# Reading a nanobody interface on an anti-sigma factor antagonist

The target is an anti-sigma factor antagonist from Nonomuraea, or possibly one domain of it. The site is a helix near its C-terminus, along with neighbouring strands and loops.

Target sequence: MEALSLSCQQLPGVTLIQVGGQLDVTNDTQLEAFVLQARRRLSDHLVFDLGELTFMGSSGLRVVLDAYRAGAGHGGAVYLAALQPEPARLVEITGAGRHLRVCATALEALTHALAARITE

The binder is a 122-residue nanobody, starting as: EVQLVESGGGLVQPGGSLTLSCAASGSTFSLSHMAWYRQAPGKKRELVAGILSDGRTFYMDSVKGRFTISRDNAKNSVYLQMNSLRAEDTAVYYCAALPAGPPTYYGETMYWGQGTLVTVSS

Here is the predicted structure of the unmutated complex.
């Protein structure tokens, strides 16, 4: 069982959260707490770089969707970047892509998020 | 279609400096966001720095304060000035382009160069 790894970086109006390992019911609250601590304002865009995330269960996706809901009324969007096949399948079959901005790479997600902040 | 060619890699001492260049040909460079990625032996490719089509920049923490990204739209080129180089900066460096425009689809494709090797020997 791979441990969950989390890191963040603050950019102007954007919080980048890098998630690695496996995300499931045993550790989803760890991600939830990390997001609460990392996001400085609900209006900030969140970018989840999931390039090192090999598994995401429904409980982990719920944390991401809760982060989306928390920011949606304040102009904060949520981006998912670099989804591996298993997490990507979960996002697809649940329809979560209607709410989340899915990008192939972290560069794409960061670029859109930063550009959106600057033009506001 | 965009083709990207990196140059400027080489062998450098710790604490030294190098400038990488990336020349773009083909499509409209001035409308693209550009970035540098790197891949060290045995590691996954990682983002280093990016520059938006309007010239604004961002850096990953590992290089902030040491590396500077810039672009010259007249020459269709992007540059990475690397200062205070360390052994952990040893990697193949790749130039990447993301066509700017309204985000319309999941799965937008980035264009990649062939890479240029930077070796920082202690």
């Amino acid at each position: 069982m791979e441990a969950l790894s989390l890191s963040c970086q603050q950019l102007p109006g954007v919080t980048l959260i890098q998630v690695g390992g496996q995300l499931d019911v045993t550790n989803d609250t760890q991600l939830e707490a990390f997001v609460l601590q990392a996001r400085r304002r609900l209006s900030d865009h969140l970018v989840f770089d999931l390039g090192e995330l090999t598994f995401m269960g429904s409980s982990g996706l719920r944390v991401v969707l809760d982060a989306y809901r928390a920011g949606a009324g304040h102009g904060g969007a949520v981006y998912l970047a670099a989804l591996q096949p298993e997490p990507a399948r979960l996002v697809e079959i649940t329809g979560a892509g209607r709410h989340l901005r899915v990008c192939a790479t972290a560069l794409e997600a960061l670029t859109h998020a930063l550009a959106a902040r600057i033009t506001e | 279609e965009v083709q990207l060619v990196e140059s400027g890699g080489g062998l450098v001492q710790p604490g030294g400096s190098l400038t990488l260049s990336c020349a773009a040909s083909g499509s409209t460079f001035s409308l693209s966001h550009m970035a540098w990625y790197r891949q060290a032996p045995g590691k996954k490719r990682e983002l280093v720095a990016g520059i938006l089509s309007d010239g604004r920049t961002f850096y990953m923490d590992s290089v902030k304060g040491r590396f500077t990204i810039s672009r010259d739209n007249a020459k269709n080129s992007v540059y990475l000035q690397m200062n205070s180089l360390r052994a952990e900066d040893t990697a193949v460096y790749y130039c990447a382009a993301l066509p700017a425009g309204p985000p319309t689809y999941y799965g937008e494709t980035m264009y990649w160069g062939q890479g240029t090797l930077v070796t920082v020997s202690s």

Every structure and binding effect here is computed, not measured. Numbering runs sequentially along each chain, without an antibody scheme. Each design is compared with the parent sequence, meaning the best so far, and its substitutions carry forward only if it improves on that parent.

## CDR2 and CDR3 around the helix

Binder Leu52 rests against target Thr111, while binder Gly107 grazes target Ala104. How does L52T+G107A affect recognition of the target?

Prediction: Recognition suffers. No reliable pose emerges, and the effects of the two substitutions cannot be separated.

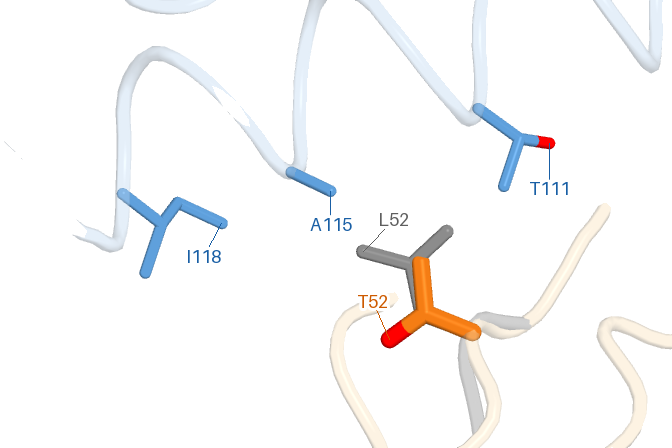
L52T overlaid on the parent's pose, with the old side chain gray, the new one orange and target Thr111, Ala115 and Ile118 blue. These views use one predicted model apiece and draw its polar contacts as dashes; the text follows the consensus of the predictions, so the two can differ.

What is the expected outcome of G107S alone, at the glycine beside target Ala104?

Prediction: Probably diminished binding. The binder's placement is uncertain. CDR3 may need glycine's small size or backbone freedom here.

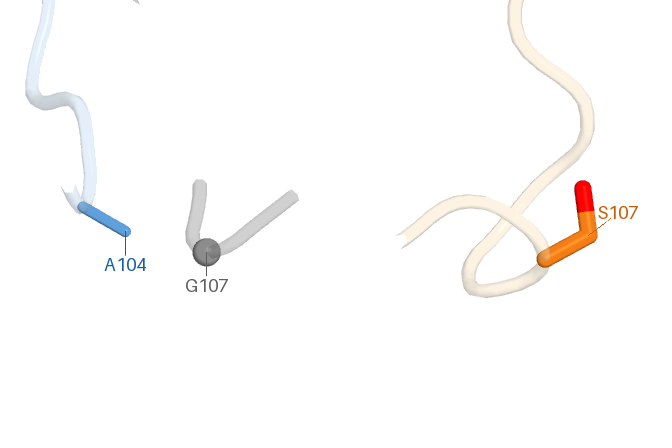
G107S overlaid on the parent's pose, beside target Ala104.

Binder Gly101 brushes target His112, and binder Met110 lies against target Thr105 and Leu107. Does G101T+M110I show enhanced affinity over the parent sequence?

Prediction: No, comparable. Thr101 still brushes His112, while Ile110 keeps only Thr105. Binder Met60 gains contact with target Leu16, and binder Lys44 loses its salt bridge to target Glu52, so gains and losses may cancel.

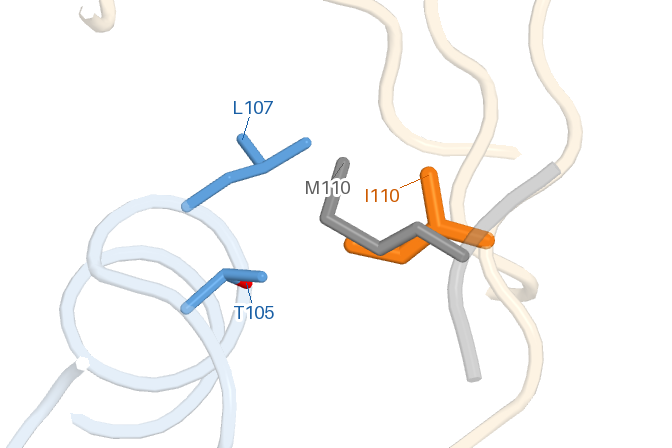
M110I with target Thr105 and Leu107.

Binder Glu108 only skims target Ala104, while binder Leu52 meets target Thr111. What does L52N+E108T do to recognition?

Prediction: Recognition weakens. There is no dependable pose. A polar amide may replace leucine's packing poorly, though either substitution could be responsible.

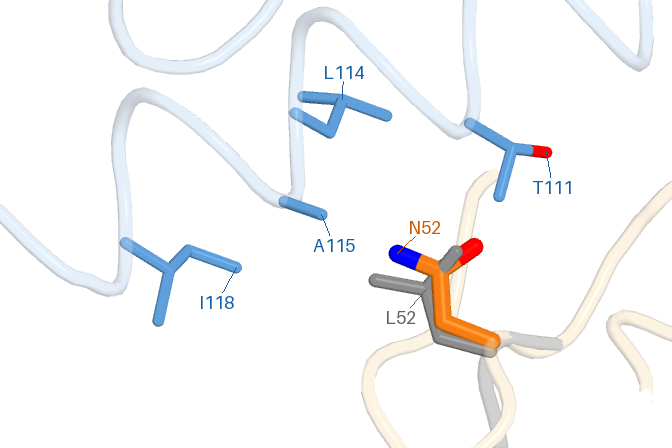
L52N overlaid on the parent's pose, near target Thr111, Leu114, Ala115 and Ile118.

Binder Phe58 sits against target Leu114. What should we expect from F58V?

Prediction: Probably weaker binding. The pose is unresolved, but valine is plausibly too short to cover the hydrophobic surface that the ring reaches.

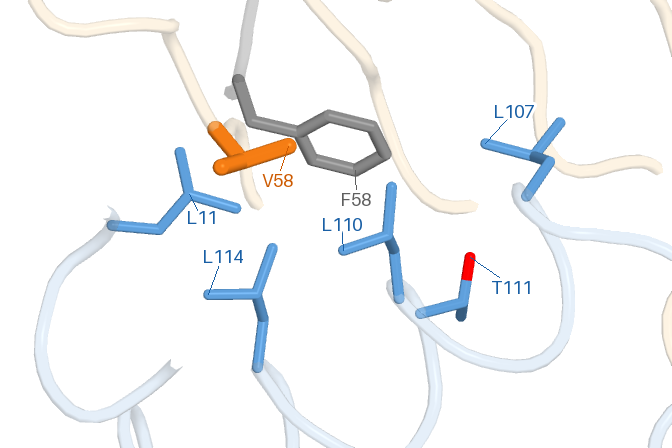
F58V among target Leu11, Leu107, Leu110, Thr111 and Leu114.

Does E108S, replacing the binder glutamate that skims target Ala104, enhance affinity?

Prediction: Yes, enhanced. Binder Ser108 hydrogen-bonds to the target's own Glu108. Binder Arg56 gains a hydrogen bond to the backbone of target Leu114, while binder Tyr37 loses one to that of target Leu107. A small, neutral hydroxyl probably suits this acidic neighbour better than another negative charge does. E108S joins the parent sequence.

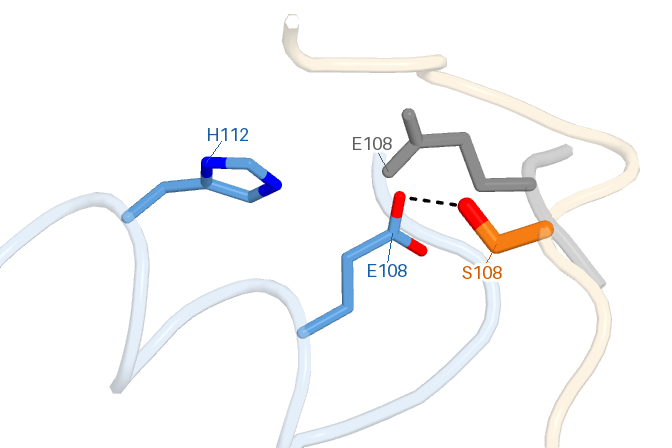
Binder E108S with target Glu108 and His112.

## The loops facing target Thr111 and His112

In CDR1, binder His33 leans on target Thr111. How does H33N change recognition?

Prediction: Recognition suffers badly. No convincing pose appears. The smaller amide may not support the interface as the imidazole ring does.

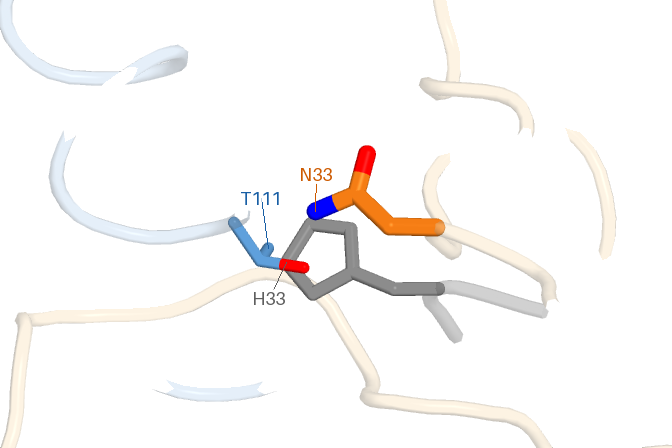
H33N beside target Thr111.

What is the likely outcome of G101S, at the glycine that brushes target His112?

Prediction: Probably greatly diminished binding. The binder has no settled placement, and the old contact does not explain the loss, especially as threonine is tolerated here in G101T+M110I.

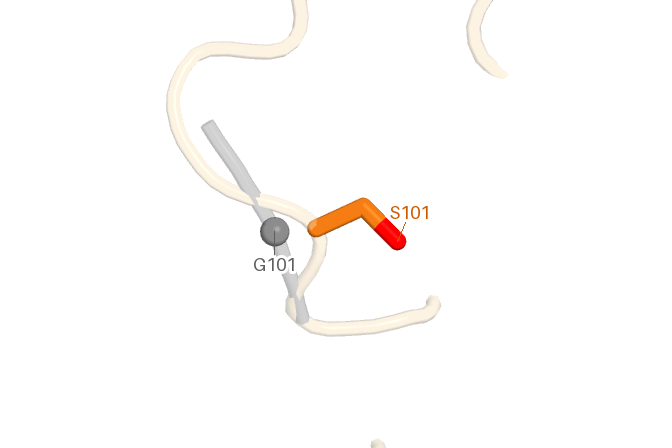
G101S overlaid on the parent's pose, with no target residue close enough to draw.

Binder Thr104 lightly touches target Val102 and Glu108. Does T104Q raise affinity over the parent sequence?

Prediction: No, sharply diminished. No trustworthy pose results. With so little contact to lose, the cause may be a poor fit of the longer glutamine within the loop.

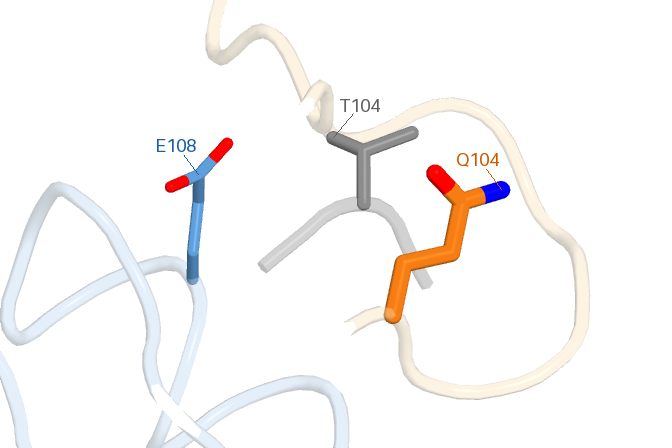
T104Q near target Glu108.

How does recognition respond to H33N+T104N, which replaces both the histidine on target Thr111 and the threonine near target Val102 and Glu108?

Prediction: Recognition suffers. Asn33 still meets Thr111, Asn104 makes no lasting contact, and binder Lys44 loses its salt bridge to target Glu52. The drop is smaller than with H33N alone, suggesting that Asn104 partly compensates.

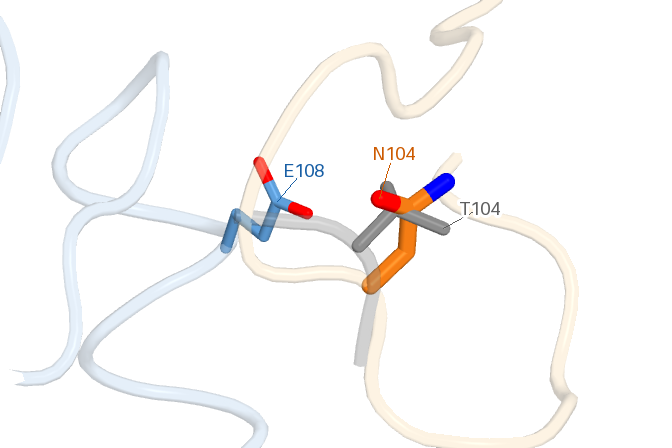
T104N near target Glu108.

## Along the leucines of the helix

In the current parent sequence, binder Leu52 contacts both Thr111 and Leu114 of the target. What is expected of L52Q?

Prediction: Probably much weaker binding. The pose is uncertain. Burying an amide against this largely nonpolar patch is likely to be costly.

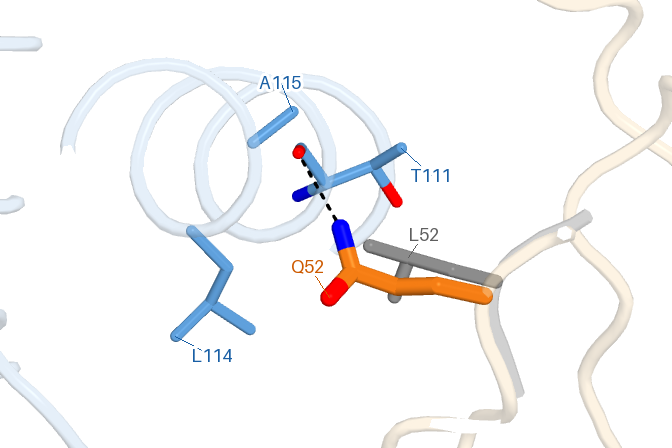
L52Q with target Thr111, Leu114 and Ala115.

Binder Ala35 nestles against target Leu107, and binder Tyr105 against target Val102. Does A35L+Y105Q improve affinity?

Prediction: No, greatly diminished. The binder cannot be placed reliably. Leucine may crowd a tight spot, glutamine may forfeit aromatic packing, or both.

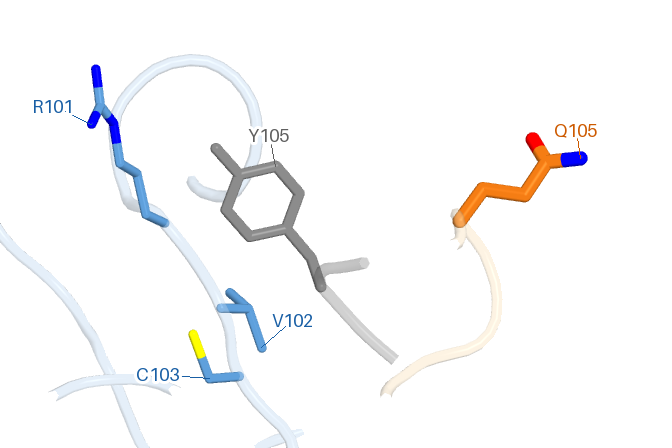
Y105Q overlaid on the parent's pose, beside target Arg101, Val102 and Cys103.

Binder Thr109 has no consistent partner, whereas binder Met110 spans target Thr105 and Leu107. What effect does T109S+M110S have on recognition?

Prediction: Recognition declines. Neither serine holds a contact. Binder Phe58 loses target Leu107, although binder Tyr37 regains its hydrogen bond there and binder Leu98 picks up target Thr111. Losing methionine's hydrophobic reach seems the likelier cause, but no design isolates it.

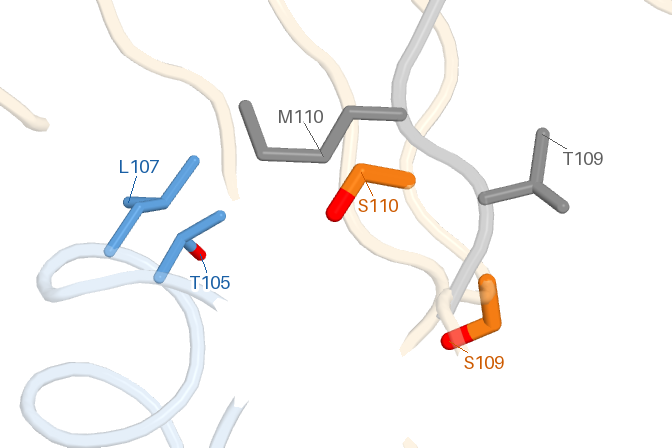
T109S+M110S with target Thr105 and Leu107.

What outcome is expected when L52F replaces the leucine lying on target Thr111 and Leu114?

Prediction: Probably far weaker binding. No clear pose forms. Hydrophobicity alone seems insufficient, and the rigid ring may be too bulky for this spot.

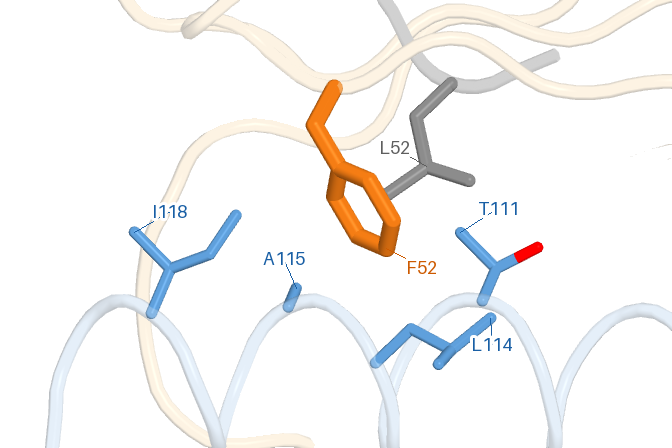
L52F with target Thr111, Leu114, Ala115 and Ile118.

## CDR3 between helix and strand

Binder Gly101 brushes target His112, and binder Thr104 grazes target Val102 and Glu108. Does G101S+T104N show enhanced affinity over the parent sequence?

Prediction: Yes, greatly enhanced. Ser101 hydrogen-bonds to target His112, as does the backbone of binder Tyr105, while Asn104 only skims target Arg101 and His112. Binder Tyr106 gains packing against target Arg101 and Cys103. Meanwhile, binder Leu52 lets go of target Thr111, and binder Pro103 of target His112.

Since G101S alone is strongly unfavorable, Asn104 may allow a loop shape in which serine can reach the histidine. Both substitutions carry forward.

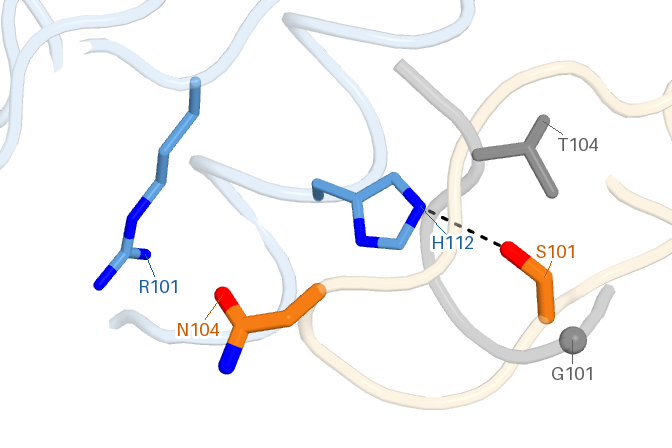
G101S+T104N near target Arg101 and His112, with the parent overlaid on the new pose.

## The whole interface

The best design is G101S+T104N+E108S. It is predicted to bind far better than the start, with a confidently modelled interface.

Its sequence: EVQLVESGGGLVQPGGSLTLSCAASGSTFSLSHMAWYRQAPGKKRELVAGILSDGRTFYMDSVKGRFTISRDNAKNSVYLQMNSLRAEDTAVYYCAALPASPPNYYGSTMYWGQGTLVTVSS

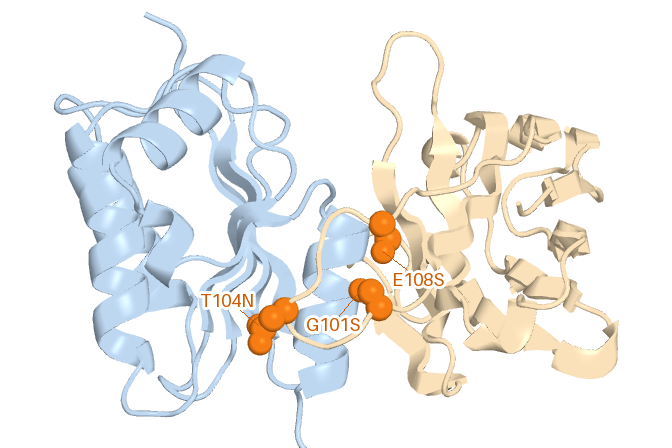
The final complex, with the target pale blue, the binder pale orange and the side chains that differ from the start as orange spheres.

The predictions favor well-fitted nonpolar side chains over the target's leucines. Binder Ala35, Tyr37, Phe58, Leu98 and Met110 surround target Leu107, while binder Leu52 and Phe58 cover target Leu114. Around them, binder His33 rests on target Thr111, binder Lys44 pairs with target Glu52, and binder Arg56 and the Asp61 backbone add hydrogen bonds.

Near target Glu108 and His112, they favor small, neutral polar residues in CDR3: Ser108, and Ser101 together with Asn104. These accompany backbone hydrogen bonds and the broad aromatic packing of binder Tyr106.

They argue against polar or bulkier residues at binder position 52, shrinking His33 or Phe58, replacing Gly107, and glutamine at 104. Enlarging Ala35, removing the Tyr105 ring and cutting Met110 to serine also look risky, though each appears only in a pair. Above all, they favor judging loop substitutions together, because the same Ser101 is predicted to weaken binding with Thr104 and belongs to the best design with Asn104.